User: The target is a transcriptional regulator HTH-type FeoC domain-containing protein from Chitinibacteraceae.

Target sequence: MGLIELRDYLRDKGEVAAADIARHFGVQMSAVDQLAGEWVKRGKLAQSLPGGSCSKNGSGCSGCCSSPTGSFYRWLG

Starting nanobody, numbered sequentially along the chain: QVQLQESGGGLVQAGGSLRLSCAVSGITISNYAMYWYRQAPGKQRELVAIIFIDGSTNYADSAKGRFTISRDNTKNTVYLQMDNLKPEDTAVYYCNADDEYAKYWGQGTQVTVSS

In silico complex, binder last:
């Protein structure tokens, strides 16, 4: 799985969990996070943490809820 | 047609070294990020190392300080130098290119590290 393959998978999917990406490609979630990070650096992918709606009202979440799904990714175009 | 052919694997004792090669045809590797993965039986594929277009590198935590990815653009070949090998490094090692053919995998090369 490379950067282009990841892009092609995400660009028509909306928001996808890192665990779902890992399952689809048959790779460990760490590989997904490494490659998606490159797209985030390029401004082509938005990263959301698990529990982006934590119980902490109106502010960012420090130590947000852990989730086995990992981060969520959305292709920005 | 893109083809990737891994070589250089084998049986080695713990603490030993191997250098893997990935000969690539159908693309010019300097225009693509190149990847090494490995897969032990019954496990999902693990990313080991990346070499990006600009020559920068990234390593999995399990590989840091022991493995070195490099490339030779004149031979269109990517290398993985593996030092201080451990039995847990035993796996089939695959190289992978960053384009729409990136899902094309070679046969892989078996690395077996004995104690």
């Amino acid at each position: 799985m490379g950067l282009i393959e990841l892009r092609d998978y995400l660009r028509d999917k909306g928001e996808v969990a890192a665990a779902d990406i890992a399952r689809h490609f048959g790779v460990q979630m760490s590989a997904v996070d490494q490659l998606a990070g490159e797209w985030v650096k390029r401004g082509k992918l938005a990263q959301s943490l698990p529990g982006g709606s934590c119980s902490k009202n109106g502010s960012g979440c420090s130590g947000c809820c852990s989730s086995p799904t990992g981060s969520f990714y959305r292709w920005l175009g | 047609q893109v083809q990737l052919q891994e070589s250089g694997g084998g049986l080695v004792q713990a603490g030993g070294s191997l250098r893997l090669s990935c000969a690539v045809s159908g693309i010019t590797i300097s225009n693509y990020a190149m990847y090494w993965y490995r897969q032990a039986p019954g496990k999902q594929r693990e990313l080991v190392a990346i070499i990006f277009i600009d020559g920068s590198t990234n390593y999995a935590d399990s590989a840091k300080g022991r493995f070195t990815i490099s490339r030779d653009n004149t031979k269109n070949t990517v290398y993985l130098q593996m030092d201080n090998l451990k039995p847990e490094d035993t796996a089939v090692y695959y190289c992978n290119a960053d384009d729409e053919y990136a899902k094309y995998w070679g046969q892989g090369t078996q690395v077996t590290v004995s104690s």

Advisor: Nothing here is measured; the structures and the effects on binding are all computed predictions.

User: How does the binder's Asp99→Glu mutant fare against the target, compared with the starting design?

Advisor: It is predicted to fare better, and Glu99 is kept. Either side chain at this CDR3 position only grazes target Ile4, so the local contact does not explain the gain. Elsewhere, binder Tyr37 now rests against target Met1 and Val27, which may contribute.

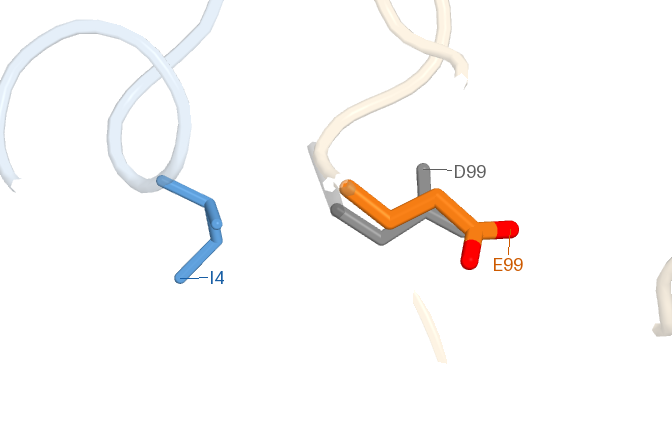
Asp99→Glu beside target Ile4, with the old side chain gray, the new one orange and the target blue. The close-ups each come from a single predicted structure, whose polar contacts are dashed; the text follows the consensus of the predictions, so the two can differ.

User: Characterise the effect of Lys103→Asp on binding.

Advisor: Very unfavourable: predicted binding suffers badly. Lys103, in CDR3, lightly touches target Glu5, while the mutant has no reliable pose. Putting a negative charge near that glutamate probably causes repulsion.

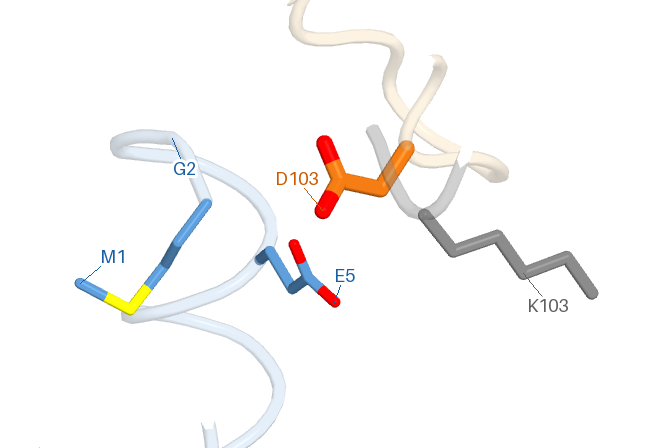
Lys103→Asp laid onto the earlier pose, with target Met1, Gly2 and Glu5.

User: How does Ala33→Tyr affect recognition of the target?

Advisor: Predicted recognition improves, and Tyr33 joins Glu99 in the best design so far. The small CDR1 alanine makes no steady contact, whereas the tyrosine ring reaches the hydrophobic target residues Leu3 and Ile4. Binder Asp98 stops packing against that leucine, but binder Glu100 gains a salt bridge to target Arg7.

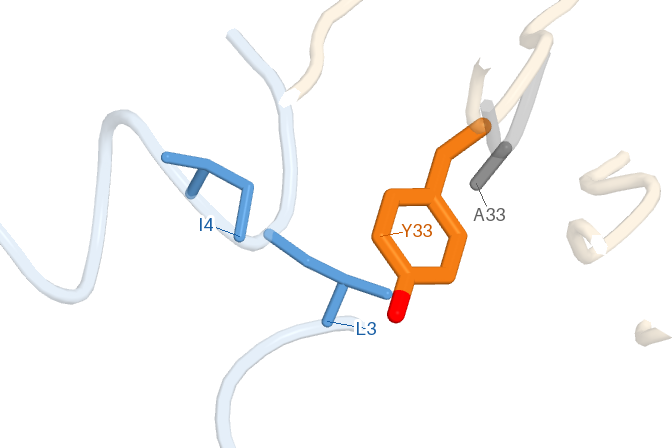
Ala33→Tyr with target Leu3 and Ile4.

User: What does Glu100→Lys do to affinity?

Advisor: It lowers predicted affinity, so Glu100 stays. Reversing this CDR3 charge removes the salt bridge to target Arg7, and the lysine, positive like the arginine, finds no lasting partner.

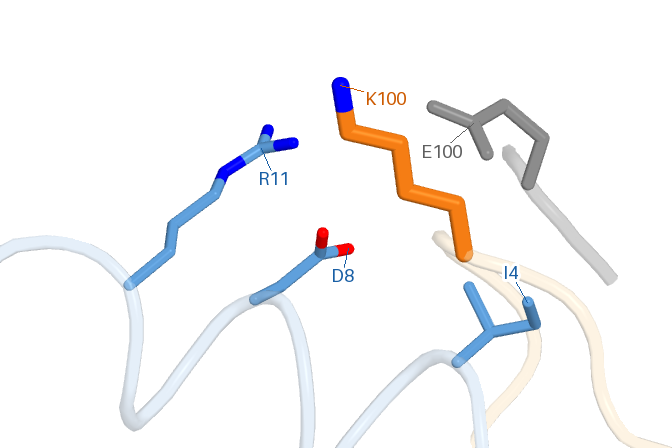
Glu100→Lys with target Ile4, Asp8 and Arg11, the old binder laid onto the new pose.

User: In which direction does Asn58→Tyr push binding?

Advisor: Sharply downward, in the prediction. Asn58, in CDR2, hydrogen-bonds to target Gln34 and Glu38, and the mutant cannot be placed with confidence. A bulky ring probably cannot reproduce the bonds of the compact amide.

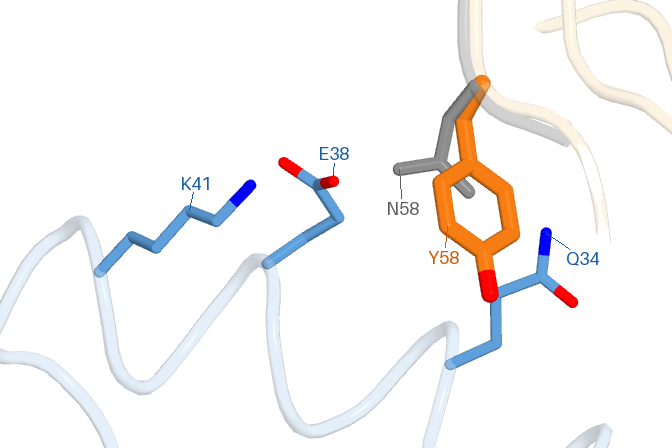
Asn58→Tyr laid onto the earlier pose, with target Gln34, Glu38 and Lys41.

User: If the binder carried Phe52→Ser, would binding get stronger?

Advisor: No, it is expected to weaken. This CDR2 ring lies against target Leu3 and Glu38. Serine instead hydrogen-bonds to target Arg42, and binder Tyr35 picks up packing with target Leu3, but these apparently do not make up for the lost aromatic surface.

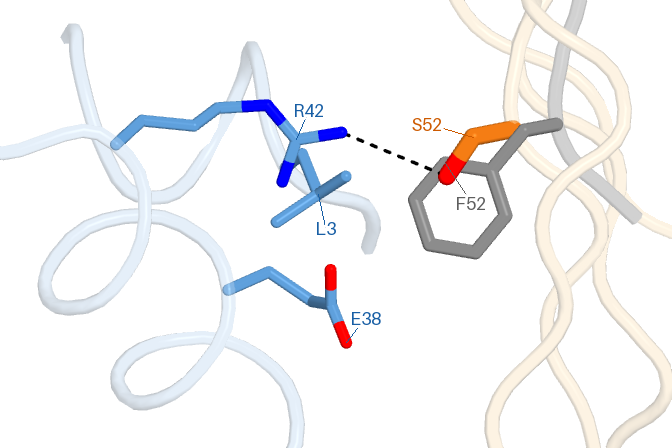
Phe52→Ser with target Leu3, Glu38 and Arg42.

User: How does Asp98→Gly fare compared with the best design so far?

Advisor: It is predicted to fare far worse. Asp98, in CDR3, sits against target Gly2 and Ile4 and hydrogen-bonds to the backbone of target Leu3, Ile4 and Glu5. These three begin a helix, where exposed backbone NH groups suit a carboxylate. Glycine has no side chain to cap the helix, which may be why no dependable pose emerges.

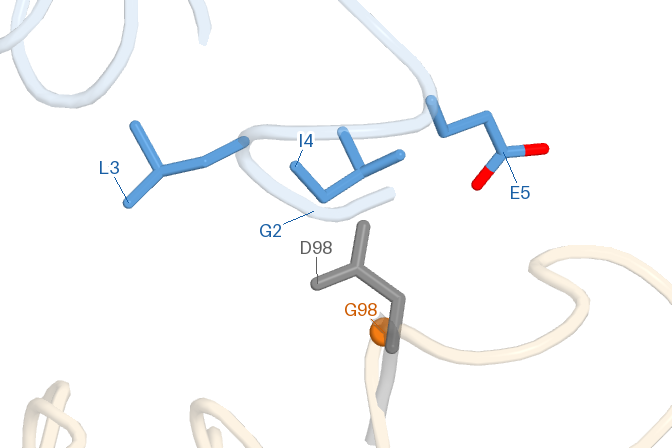
Asp98→Gly laid onto the earlier pose, with target Gly2, Leu3, Ile4 and Glu5.

User: Characterise the effect of Tyr35→Phe.

Advisor: Unfavourable: modelled binding suffers. Tyr35, in CDR1, contacts target Gly2 and Leu35 and hydrogen-bonds to the backbone of target Leu3. Phenylalanine packs against all three, and binder Ile50 gains contact with target Leu35, but the hydrogen bond is gone. That suggests the hydroxyl is worth more than the added packing.

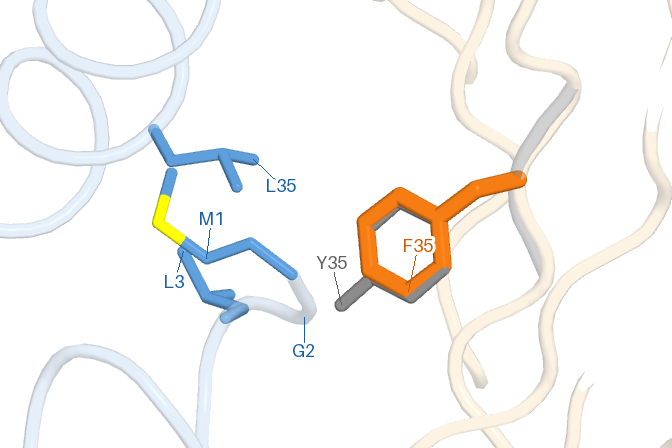
Tyr35→Phe with target Met1, Gly2, Leu3 and Leu35.

User: What happens to recognition with Asp98→Ile?

Advisor: Predicted recognition suffers severely, and no trustworthy pose remains. Isoleucine offers bulk, but its side chain cannot accept hydrogen bonds from the target backbone. Together with the glycine result, this points to a need for aspartate's polar end.

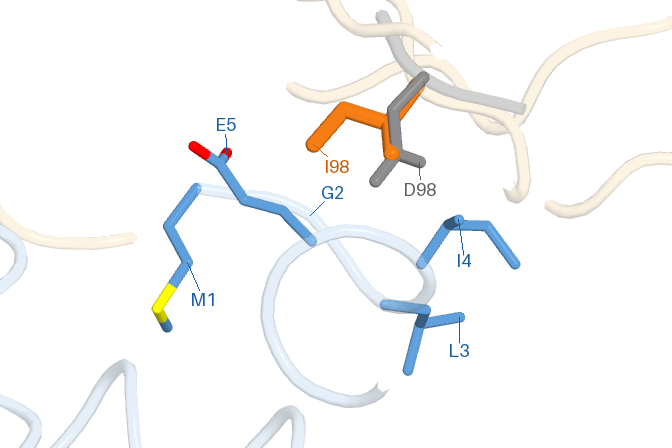
Asp98→Ile laid onto the earlier pose, with target Met1 through Glu5.

User: What does Tyr35→Arg do to affinity?

Advisor: It greatly lowers predicted affinity, and the binder's placement becomes uncertain. A flexible, charged side chain is probably a poor substitute for a ring lying against target Gly2 and Leu35, even though it can form hydrogen bonds.

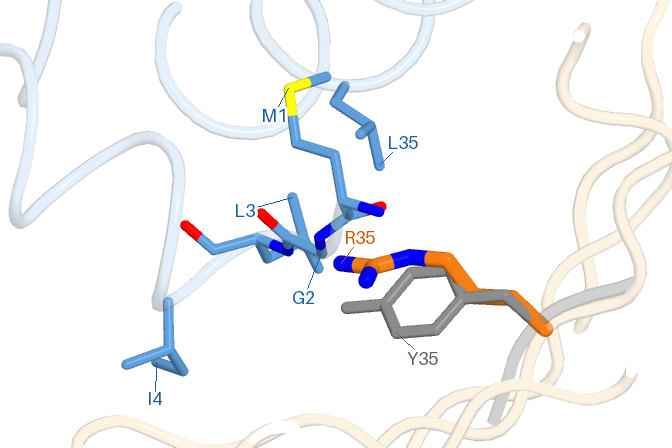
Tyr35→Arg laid onto the earlier pose, with target Met1 through Ile4 and Leu35.

User: Which way does Asn96→Ile push binding?

Advisor: Downward, as modelled. This CDR3 asparagine hydrogen-bonds to the backbone of target Met1. Isoleucine's nonpolar side chain cannot do that, and it makes no steady contact in exchange.

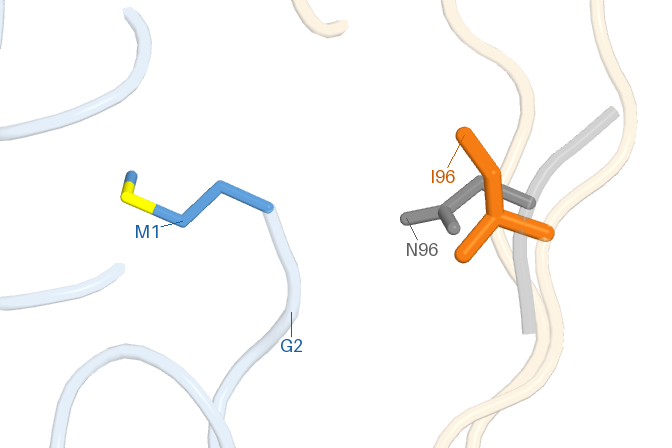
Asn96→Ile with target Met1 and Gly2.

User: Would Tyr33→Trp make binding stronger?

Advisor: No, it is predicted to weaken it. Tryptophan keeps the packing against target Leu3 and Ile4 and also reaches target Trp39, so the contacts do not explain the decline. The larger ring may fit less comfortably, or the tyrosine hydroxyl may matter.

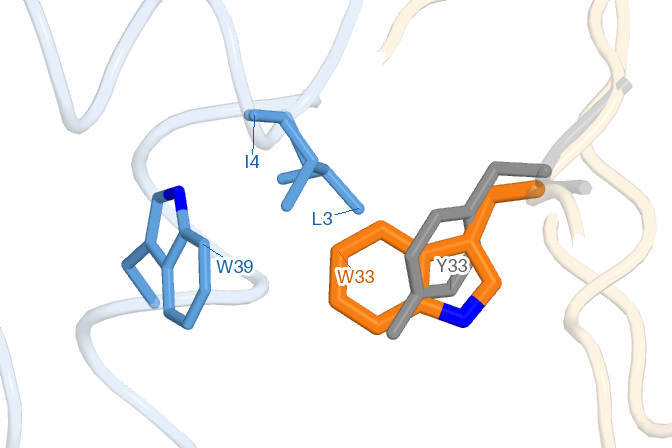
Tyr33→Trp with target Leu3, Ile4 and Trp39.

User: How does the Glu99→Leu mutant fare?

Advisor: Worse than the best design so far, by prediction. The faint contact with target Ile4 disappears, as does the salt bridge between binder Glu100 and target Arg7. Glu99 may act indirectly, helping CDR3 hold a useful shape.

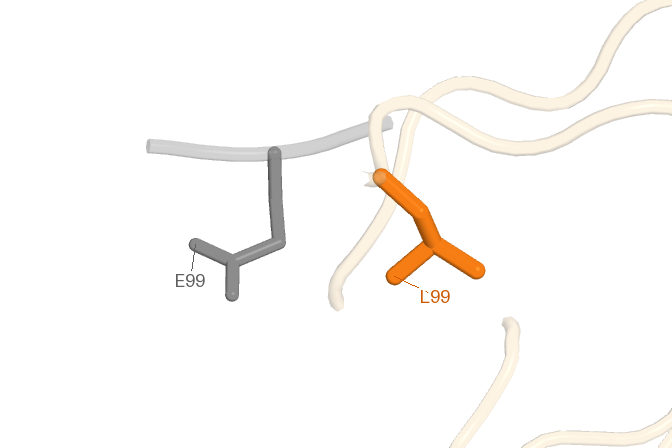
Glu99→Leu, with the old binder laid onto the new pose.

User: Characterise the effect of Tyr33→Ser.

Advisor: Unfavourable: computed binding suffers. Where tyrosine covers target Leu3 and Ile4, serine only brushes the leucine. The binder also loses Tyr37's packing against target Met1, Asp98's bond to the backbone of target Glu5 and Glu100's salt bridge to target Arg7. The tyrosine seems to help seat the wider interface.

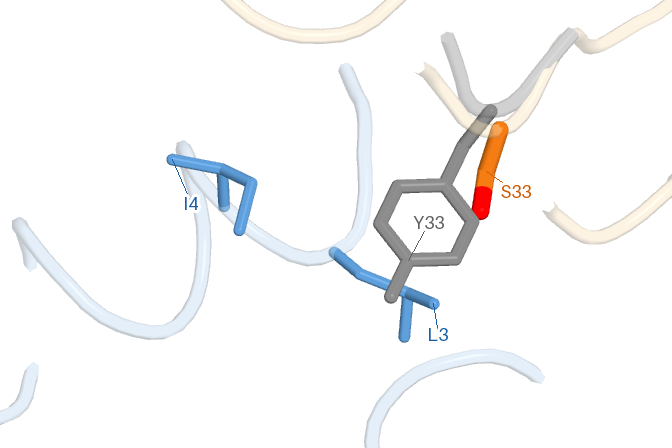
Tyr33→Ser with target Leu3 and Ile4.

User: How does Tyr33→Phe affect recognition?

Advisor: Predicted recognition suffers greatly. The pose shifts, and the ring meets target Leu3 and Glu38 instead of Leu3 and Ile4. Binder Gln44, in the framework, loses its hold on target Gly26, Val27 and Gln28, and new contacts, such as binder Glu100 against target Trp39, do not appear to compensate. The hydroxyl may help orient the ring, but it has no evident bonding partner, and why this costs more than serine is unclear.

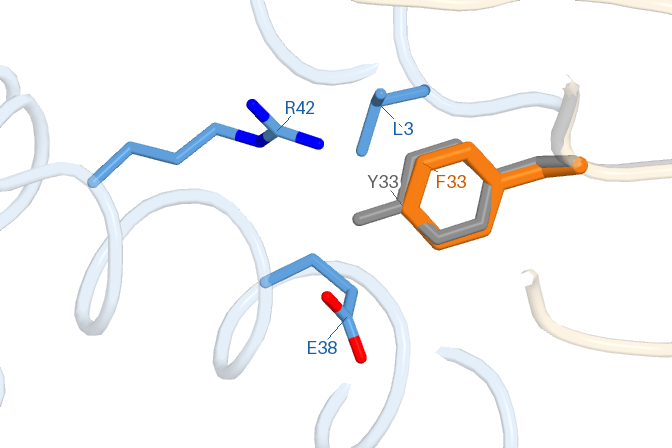
Tyr33→Phe with target Leu3, Glu38 and Arg42, the old binder laid onto the new pose.

User: What does Tyr35→Thr do to affinity?

Advisor: It lowers expected affinity. Threonine has a hydroxyl but seems too short to reach target Gly2, Leu3 or Leu35. Binder Asn58 also loses its bond to target Gln34. Binder Tyr59 gains a backbone hydrogen bond to that glutamine, and binder Lys103 a salt bridge to target Asp8, apparently without offsetting the losses.

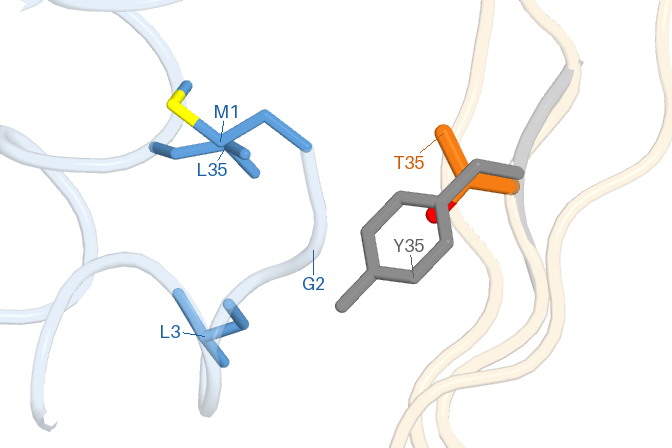
Tyr35→Thr with target Met1, Gly2, Leu3 and Leu35.

User: In which direction does Tyr35→Lys push binding?

Advisor: Steeply downward in the prediction, with no convincing pose. Like arginine, lysine removes the ring and brings a positive charge near the start of a target helix, where backbone NH groups are likely to disfavour it.

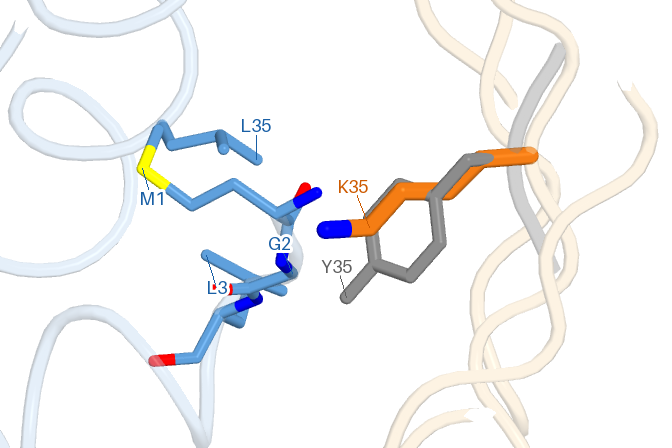
Tyr35→Lys laid onto the earlier pose, with target Met1, Gly2, Leu3 and Leu35.

User: If the binder carried Lys103→Tyr, would binding get stronger?

Advisor: Yes, it is predicted to strengthen, and Tyr103 is carried forward. In the best design so far, Lys103 rests against target Glu5. Tyrosine keeps that contact and adds a hydrogen bond to target Asp8, so a positive charge seems unnecessary here. Binder Tyr101 now also meets target Asp8, binder Tyr37 reaches target Ala31, and binder Asp98 bonds to the backbone of target Gly2.

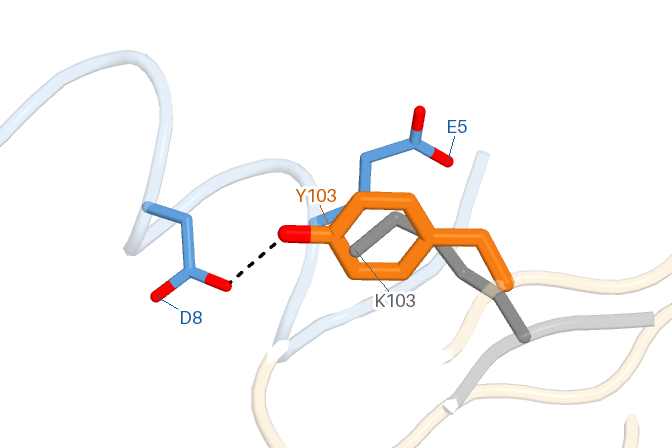
Lys103→Tyr with target Glu5 and Asp8.

User: How does Tyr103→Glu fare compared with the best design so far?

Advisor: It is predicted to fare far worse. The binder takes a different pose, with the glutamate against target Ile4 and close to the like charge of target Glu5, and the bond to target Asp8 is lost. As with aspartate here, repulsion is a likely cause.

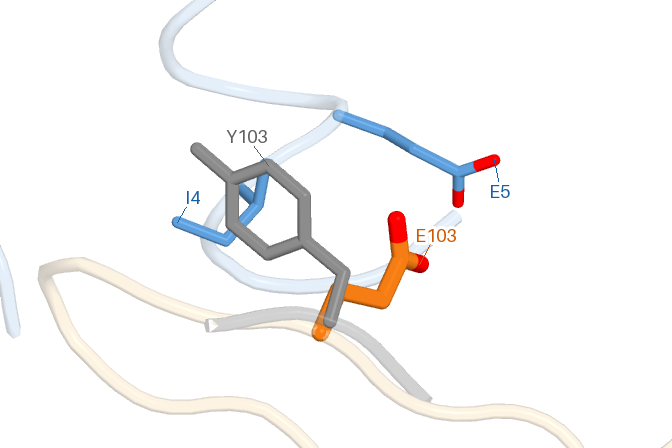
Tyr103→Glu with target Ile4 and Glu5, the old binder laid onto the new pose.

User: Which design is best overall?

Advisor: The one with the replacements Ala33→Tyr + Asp99→Glu + Lys103→Tyr. It is predicted to bind far better than the starting design, with a confidently modelled interface.

Final sequence: QVQLQESGGGLVQAGGSLRLSCAVSGITISNYYMYWYRQAPGKQRELVAIIFIDGSTNYADSAKGRFTISRDNTKNTVYLQMDNLKPEDTAVYYCNADEEYAYYWGQGTQVTVSS

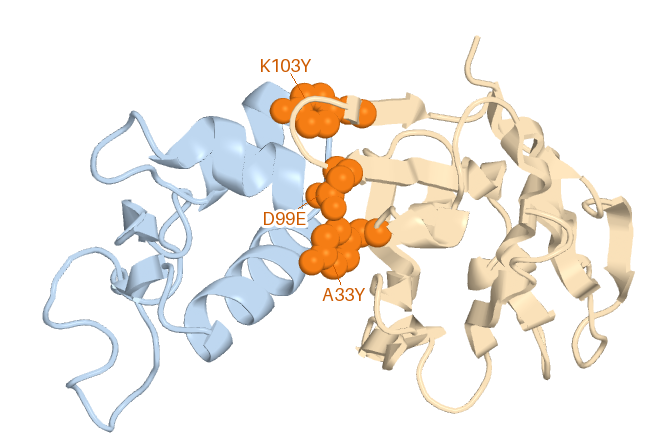
The final complex, with the target pale blue, the binder pale orange and the side chains that differ from the start as orange spheres.

User: What does this target want from a binder?

Advisor: The predictions favour hydrogen bonds to the target's N-terminal backbone, made by binder Asp98, Asn96 and Tyr35, with aromatic packing around them. Binder Tyr33 covers target Leu3 and Ile4, and binder Phe52 meets target Leu3 and Glu38. At binder positions 33 and 35, tyrosine beats every alternative tried, even phenylalanine.

They also favour a compact amide at binder position 58 for target Gln34 and Glu38, glutamate at 100 for target Arg7, and tyrosine at 103 for target Glu5 and Asp8. Binder Glu99 seems to help indirectly. The binder's framework residues Tyr37 and Gln44 through Leu47 add contacts around target Gln28 and Ala31, and its Tyr101 bonds to target Arg11, though no mutant tests these.

The largest predicted losses come from an acid at binder position 103, a positive charge at 35, tyrosine at 58, phenylalanine at 33 and the removal of Asp98, so those are the first replacements to avoid.